Engineer: The target is a bacterial DUF4258 domain-containing protein, possibly just one domain of it, and the binder is a nanobody.

Target sequence: MAANVLDQVRAAAAKKVLYLPHAVRQMSRPSRMISPAEVDAAIAAGELIEDYPEDVRGHSCLLLGSGDSGRPIHVVCAPKPDYLAIITAYIPHPEQWSADFKRRK

Starting nanobody: EVQLVESGGGLVQPGRSLTLSCAASGSTSSGDSMGWYRQAPGKQRELVAAIYDGLLEYADSVKGRFTISRDNAKNSIYLQMNSLRPEDTALYYCARVTPDKPPENYWGQGTQVTVSS

This is the structural model for those sequences.
């Protein structure tokens, strides 16, 4: 049986992590300034909260992680055969997400 | 709302070529992700080709035969299909994922490609 997508994400990340240009732009926004270390933590210890098997950028998923000072971090990523693609990352807005940032309002 | 309109499908003989087009409303961003899926009767929908963030990706079954391209001025993508085979017969869908968080997939109605002698 195929591994679940989170297992595939972690296996791919162990090989290589590549940031798509869009992800770099979104992480670098002044209101966010999300570091690669925060993304690494979300991959290693984060929770899979949504699955996107028909994303044209590849089978992607949404991870919830904890960043600097405990802030919530959302990471969208897609495991590829030889690397993990980081599609985007952002700080979820409480008006759009539940208090635990796992469910859409 | 995003709208995608596919065109260019038809009946062709094996070995021939066909070009599919997909016009999308509401996007001219280089960050937009668009692609082609296909679904044959009784099978799951599968990715054929995608163009996003300056990258091109193809399903193994179509590499070397199909080419995806984009015209940002027309907000359109194309699929050039060469050396068509009967197994390429399917309903071909254009798909678009907005660059925002979280991703949402938008689909066209599909255009039928039939490869038969």
């Amino acid at each position: 049986m195929a591994a679940n997508v989170l297992d595939q994400v972690r296996a791919a990340a162990a090989k290589k992590v590549l940031y798509l240009p869009h992800a770099v732009r979104q992480m670098s926004r002044p209101s966010r300034m999300i570091s690669p270390a925060e993304v690494d933590a979300a991959i290693a210890a984060g929770e899979l909260i949504e699955d996107y098997p028909e994303d044209v950028r590849g089978h992607s998923c949404l991870l919830l992680g904890s960043g600097d000072s405990g802030r919530p971090i959302h990471v969208v990523c897609a495991p590829k055969p030889d690397y993990l693609a980081i599609i985007t990352a952002y700080i979820p807005h409480p008006e759009q997400w539940s208090a635990d940032f796992k469910r859409r309002k | 709302e995003v709208q995608l309109v596919e065109s260019g499908g038809g009946l062709v003989q094996p070995g021939r070529s066909l070009t599919l087009s997909c016009a999308a409303s509401g996007s001219t961003s280089s960050g937009d992700s668009m692609g082609w899926y296909r679904q044959a009767p009784g099978k799951q929908r599968e990715l054929v080709a995608a163009i996003y963030d300056g990258l091109l990706e193809y399903a193994d079954s179509v590499k070397g035969r199909f080419t995806i391209s984009r015209d940002n001025a027309k907000n359109s993508i194309y699929l050039q299909m060469n050396s068509l085979r009967p197994e390429d017969t399917a309903l071909y869908y254009c798909a678009r994922v907005t660059p925002d968080k979280p991703p949402e997939n938008y689909w066209g109605q599909g255009t039928q490609v039939t490869v038969s002698s």

Where do they meet?

Analyst: Around the target loop from Glu54 to Arg57, with nonpolar patches and basic residues such as Arg25 and Lys80 completing the site. Numbering is sequential along each chain, not by an antibody scheme. All structures and binding effects here are computed, not measured, and may be mistaken.

Engineer: With the start as the current lead, what do binder mutations p.Glu57Ile and p.Pro99Glu do?

Analyst: Glu57 forms a salt bridge with target Lys80, and Pro99's backbone hydrogen-bonds to target His22. The variant is expected to be a far weaker binder. It has no reliable placement; losing the charge pair may contribute.

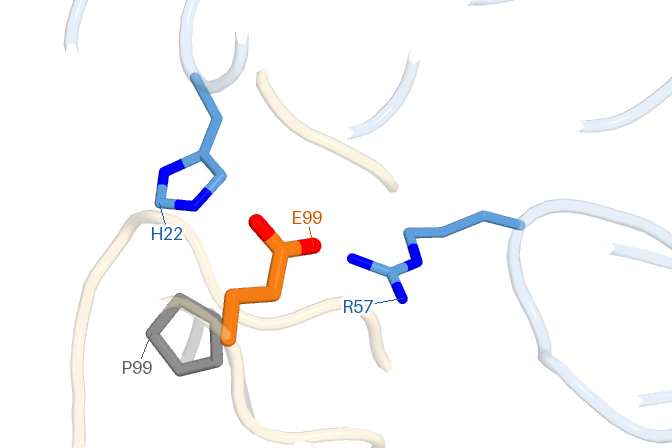
Mutation p.Pro99Glu is overlaid on the lead's pose near target His22 and Arg57, with the old side chain gray, the new orange and target residues blue. Throughout, dashed lines are the polar contacts of just the one model drawn; a bond that most other predictions lack is treated as absent in the text.

Engineer: And p.Tyr52Asp with p.Pro103Val?

Analyst: Binder Tyr52 rests against target Leu20 and Arg57 and hydrogen-bonds to Lys80, while Pro103 meets the target's own Tyr52 and Val76. This pair is far inferior by the score. Its contacts are uncertain, but aspartate probably cannot replace the ring's packing.

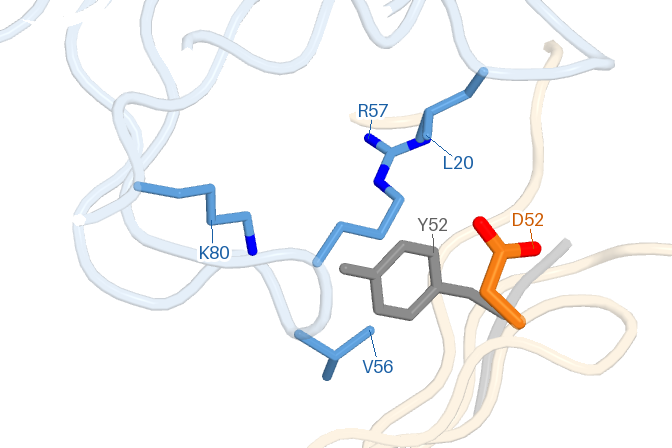
Mutation p.Tyr52Asp is overlaid near target Leu20, Arg57 and Lys80.

Engineer: What about p.Ser33Asp with p.Tyr52Gln?

Analyst: Ser33, like binder Tyr52, lies against target Arg57. A much weaker binder is expected, with no dependable pose. Any attraction between aspartate and that arginine apparently fails to compensate for the changes.

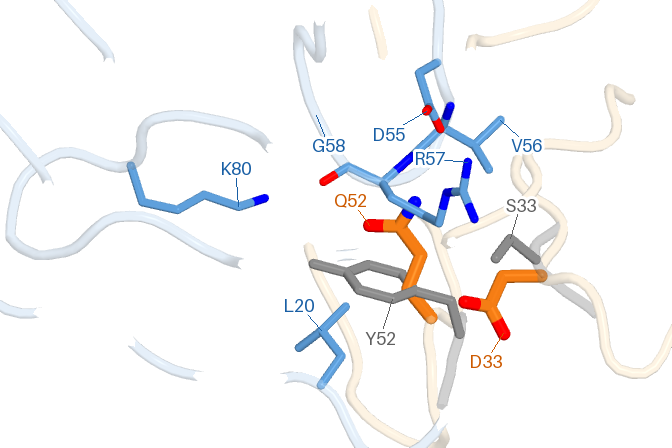
Mutations p.Ser33Asp and p.Tyr52Gln are overlaid near target Leu20 and Arg57.

Engineer: How does the step with p.Val97Trp, p.Lys101Gln and p.Asn105Arg fare?

Analyst: In CDR3, the third binding loop, Val97 contacts target Val56, Lys101 grazes target Tyr90, and Asn105 hydrogen-bonds to target Glu54's backbone. By the score, the variant is inferior. Its placement is unclear, though the larger side chains may crowd the target loop.

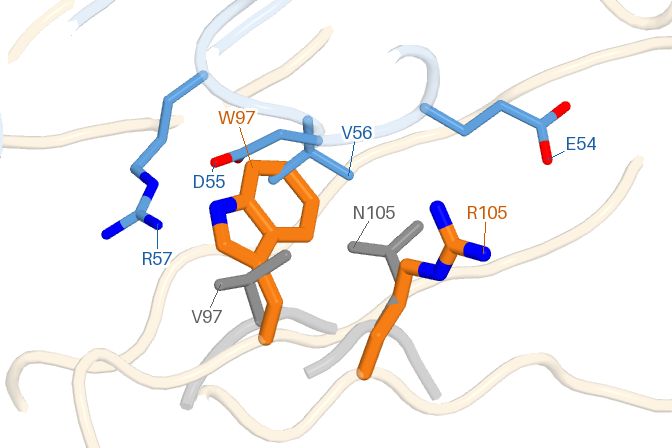
Mutations p.Val97Trp and p.Asn105Arg are overlaid near target Glu54 through Arg57.

Engineer: Suppose p.Asn105Arg comes with p.Pro102Trp?

Analyst: Pro102 leans on target Arg104, and Asn105 has that backbone bond. Binding is expected to be far weaker. No trustworthy pose emerges, so the two effects stay unexplained.

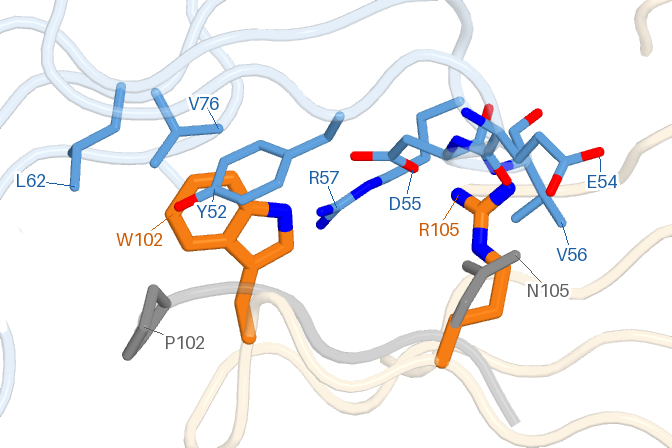
Mutations p.Pro102Trp and p.Asn105Arg are overlaid near target Tyr52, Glu54 and Val76.

Engineer: What does p.Gly35Met do alone?

Analyst: Gly35, in CDR1, only brushes target Val56. The variant is about level by the score, so the current lead stays. Methionine reaches target Val56 and Arg57, but binder Tyr37 loses hydrogen bonds to the backbone of target Glu54 and Asp55. Gains and losses may cancel.

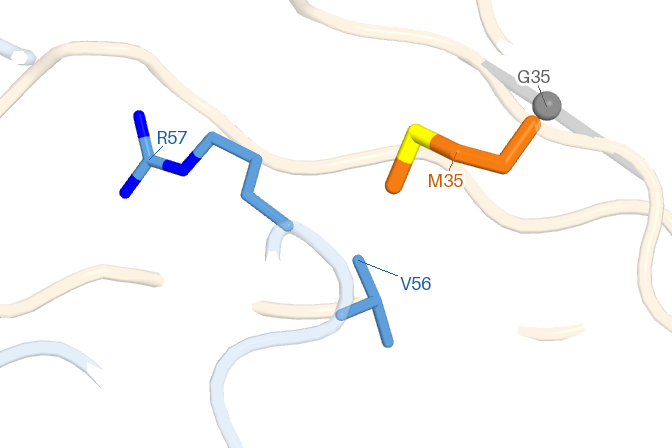
Mutation p.Gly35Met appears by target Val56 and Arg57, with the old binder laid onto the new pose.

Engineer: And p.Ser33Ala with p.Tyr52Trp?

Analyst: Both original residues touch target Arg57, and the tyrosine also bonds to target Lys80. This is expected to be a weaker binder. The arrangement is uncertain, but removing the hydroxyls or enlarging the ring could matter.

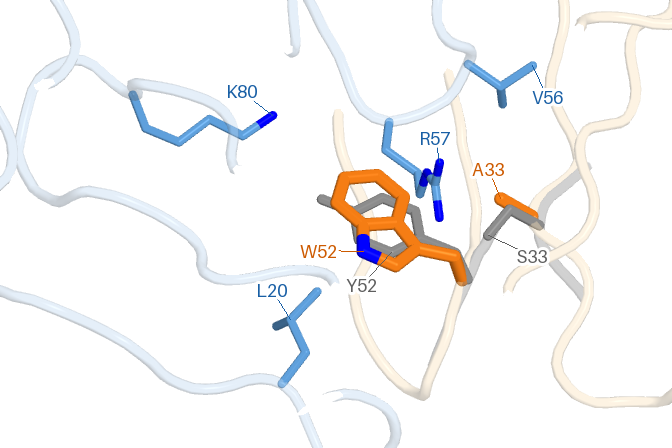
Mutations p.Ser33Ala and p.Tyr52Trp appear with target Leu20, Arg57 and Lys80.

Engineer: What about p.Tyr52Gln, p.Val97Trp and p.Pro99Tyr together?

Analyst: The originals touch target Leu20, Val56 and His22, respectively. The combination is greatly inferior by the score and cannot be placed reliably. Losing binder Tyr52 is again a suspect.

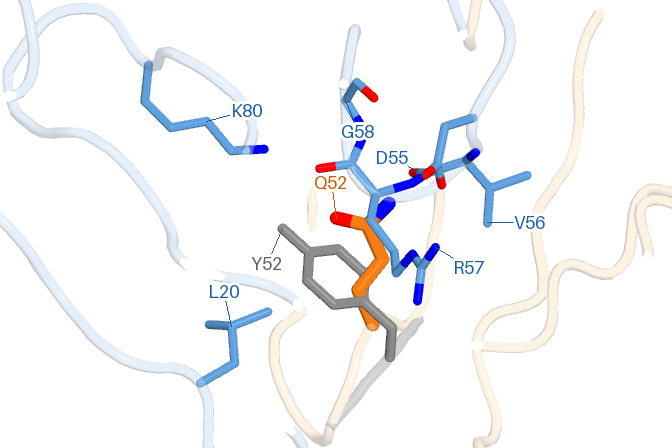
Mutation p.Tyr52Gln is overlaid near target Leu20, Arg57 and Lys80.

Engineer: How about p.Leu55Ile with p.Lys101Glu?

Analyst: Leu55, in CDR2, skims target Leu20, as Lys101 does target Tyr90. This variant is expected to be a stronger binder and becomes the current lead. Ile55 remains marginal, while Glu101 forms a salt bridge with target Arg32 and settles against Tyr90. Reversing the charge near an arginine is the likelier cause, though neither mutation is isolated.

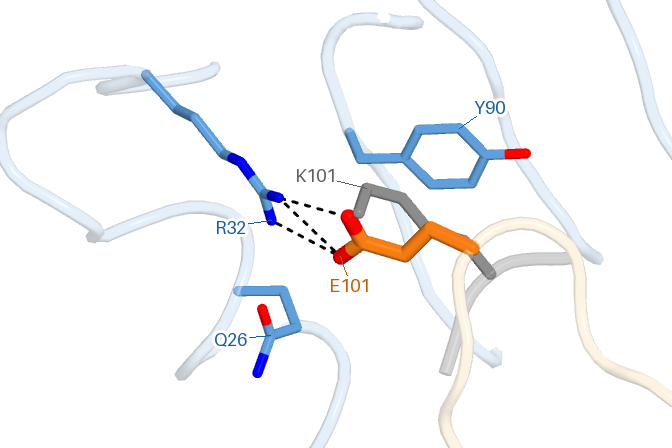
Mutation p.Lys101Glu appears with target Gln26, Arg32 and Tyr90.

Engineer: From there, what do p.Ser33Ile, p.Asp53Tyr and p.Glu104Gln do?

Analyst: Ser33 meets target Arg57, Asp53 sits against target Pro21 and bonds to His22's backbone, and Glu104 grazes target Arg104. The score marks this as far inferior. The pose is unresolved, but removing two acids plausibly suits this arginine-rich surface poorly.

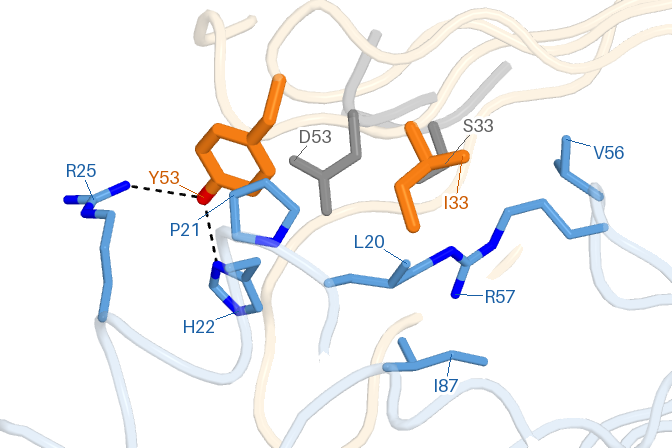
Mutations p.Ser33Ile and p.Asp53Tyr appear with target Pro21, His22, Arg25 and Arg57.

Engineer: And p.Pro99Ser by itself?

Analyst: In the current lead, Pro99 hardly touches target His22. Serine is superior by the score and is carried forward. Its contact is equally faint, so the contacts don't explain the gain.

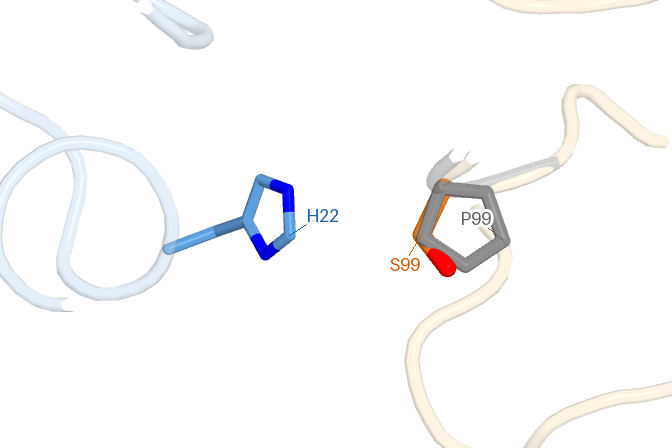
Mutation p.Pro99Ser appears beside target His22.

Engineer: What follows from p.Gly31Thr, p.Leu56Ile and p.Asn105Phe?

Analyst: Gly31 and Leu56 have no consistent target contact, and Asn105 now just brushes target Glu54. A stronger binder is expected, so all three join the current lead. Phe105 lies against target Tyr52 and Asp55, and binder Pro103 gains a backbone hydrogen bond to target Arg104. Aromatic packing may be responsible, though Thr31 and Ile56, still without steady contacts, could help indirectly.

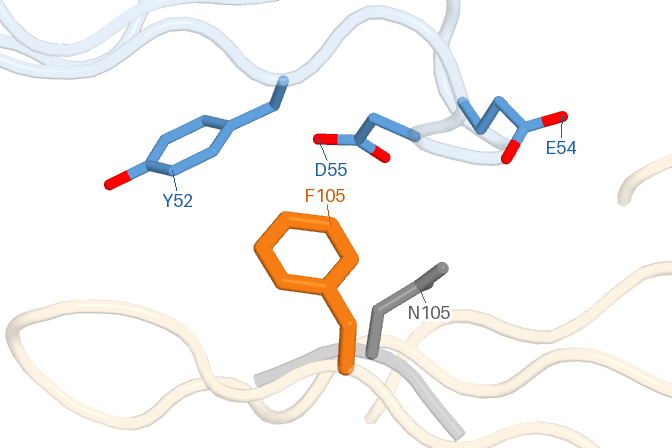
Mutation p.Asn105Phe appears with target Tyr52, Glu54 and Asp55.

Engineer: And the step with p.Met34Tyr and p.Pro103Phe?

Analyst: Met34 skims target Val56, while Pro103 touches target Tyr52 and bonds to Arg104. This variant is far inferior by the score. Tyr34 stays marginal, and Phe103 keeps those contacts and adds target Val76. However, binder Glu104 loses a salt bridge with target Arg104, and Val97 leaves target Asp55, suggesting that the bulk disturbs CDR3.

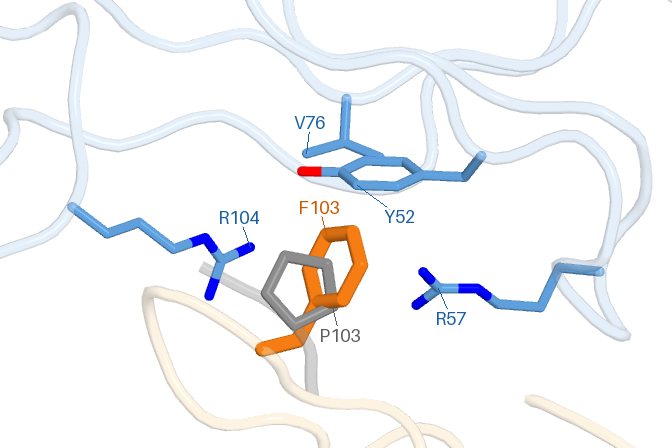
Mutation p.Pro103Phe appears with target Tyr52, Val76 and Arg104.

Engineer: What about p.Pro102Leu alone?

Analyst: Pro102 nestles against target Trp97 and Arg104. The result is expected to be a much weaker binder. Leucine instead meets target Tyr19 and Pro36, and binder Glu104's salt bridge disappears. Proline's rigid ring may hold this loop in position.

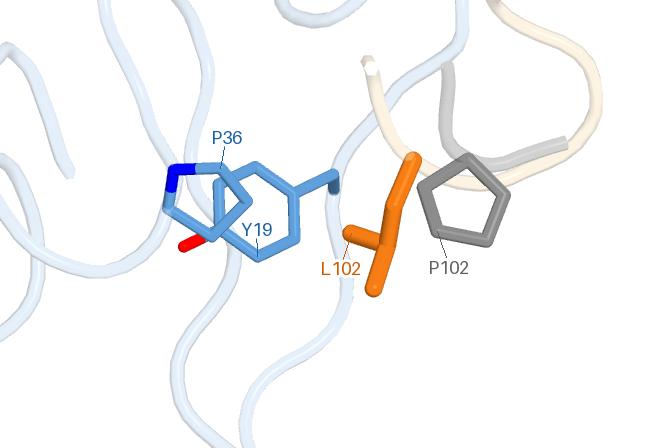
Mutation p.Pro102Leu appears by target Tyr19 and Pro36, with the old binder laid onto the new pose.

Engineer: And p.Tyr52Trp alone?

Analyst: Binder Tyr52 still contacts target Leu20, Arg57 and Lys80. By the score, tryptophan is far inferior. It keeps the packing but lacks the Lys80 hydrogen bond, and neighbouring Asp53 loses its bonds to target His22 and Arg25. Tyrosine's size and hydroxyl both seem to matter.

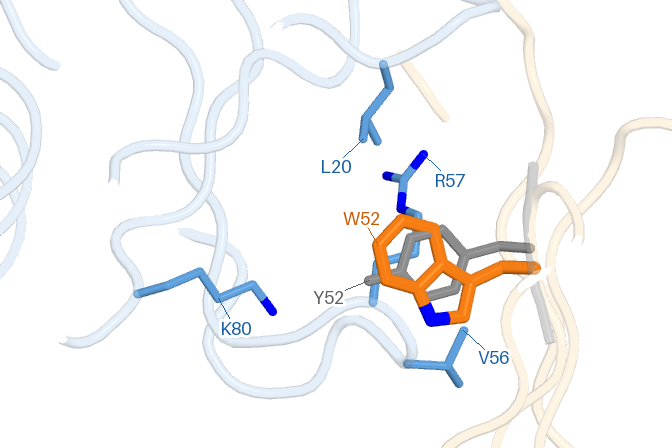
Mutation p.Tyr52Trp appears with target Leu20, Arg57 and Lys80.

Engineer: How do p.Ala50Ile, p.Pro102Leu and p.Phe105Tyr fare?

Analyst: Ala50 touches target Val56, Pro102 target Trp97 and Arg104, and Phe105 target Tyr52 and Asp55. Far weaker binding is expected, without a credible pose. Given its effect alone, p.Pro102Leu could suffice, leaving the others unjudged.

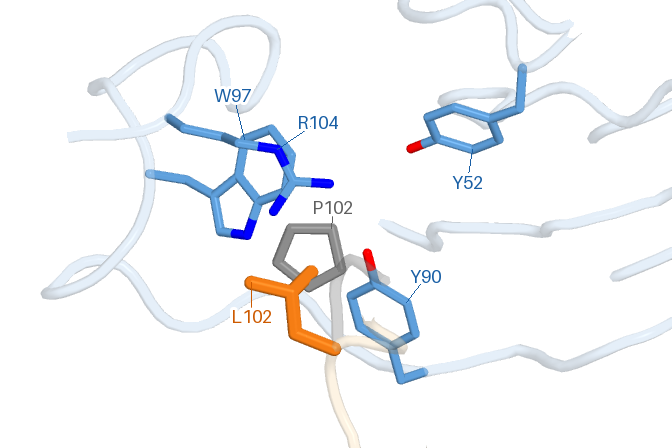
Mutation p.Pro102Leu appears with target Tyr90, Trp97 and Arg104.

Engineer: What about p.Ser33Thr, p.Glu101Lys and p.Glu104His?

Analyst: Ser33 contacts target Arg57, while the glutamates pair with target Arg32 and Arg104. This set is greatly inferior by the score. Its geometry is uncertain, but giving up both salt bridges is a likely cost.

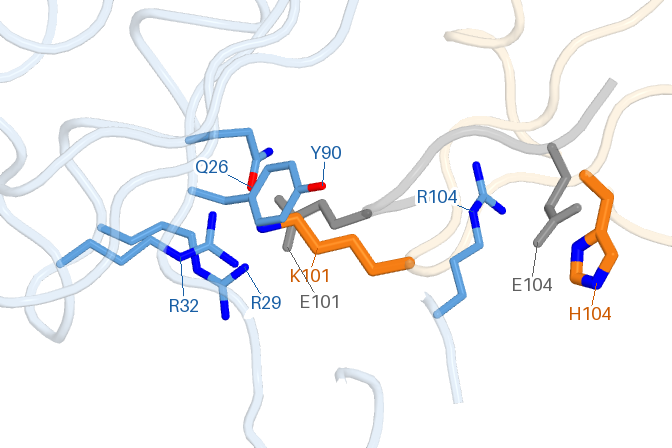
Mutations p.Glu101Lys and p.Glu104His are overlaid near target Arg32, Tyr90 and Arg104.

Engineer: Which design ranks highest overall?

Analyst: The one carrying p.Gly31Thr, p.Leu55Ile, p.Leu56Ile, p.Pro99Ser, p.Lys101Glu and p.Asn105Phe. It is expected to be a far stronger binder than the start, with a confidently predicted interface.

Its sequence: EVQLVESGGGLVQPGRSLTLSCAASGSTSSTDSMGWYRQAPGKQRELVAAIYDGIIEYADSVKGRFTISRDNAKNSIYLQMNSLRPEDTALYYCARVTSDEPPEFYWGQGTQVTVSS

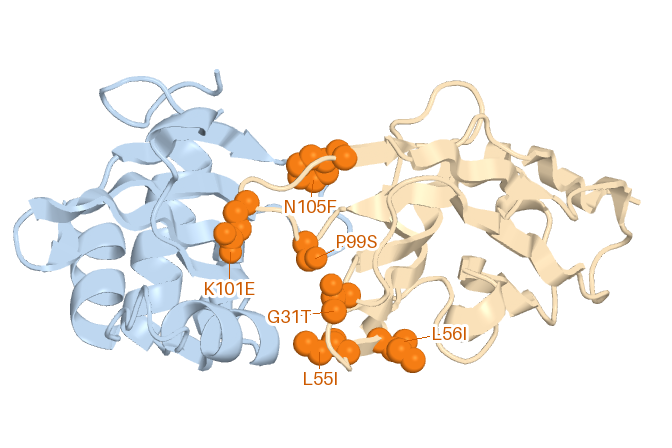
The whole complex shows the target in pale blue and the binder in pale orange, with side chains that differ from the start as orange spheres.

Engineer: So what does this target want from a binder?

Analyst: The predictions favor acids facing its basic residues: binder Asp53, Glu57, Glu101 and Glu104 opposite target Arg25, Lys80, Arg32 and Arg104, respectively. On the binder they also favor tyrosine at 52, proline at 102, serine at 99 and, less certainly, proline at 103 and phenylalanine at 105. Framework residues Tyr37, Arg45 and Trp107 hold target Glu54, while nonpolar Leu47 and Ala50 cover target Val56.

The predictions argue against removing those acids, replacing binder Tyr52 or putting bulky residues in place of the paired prolines. Added packing is of doubtful value when it costs existing hydrogen bonds or salt bridges.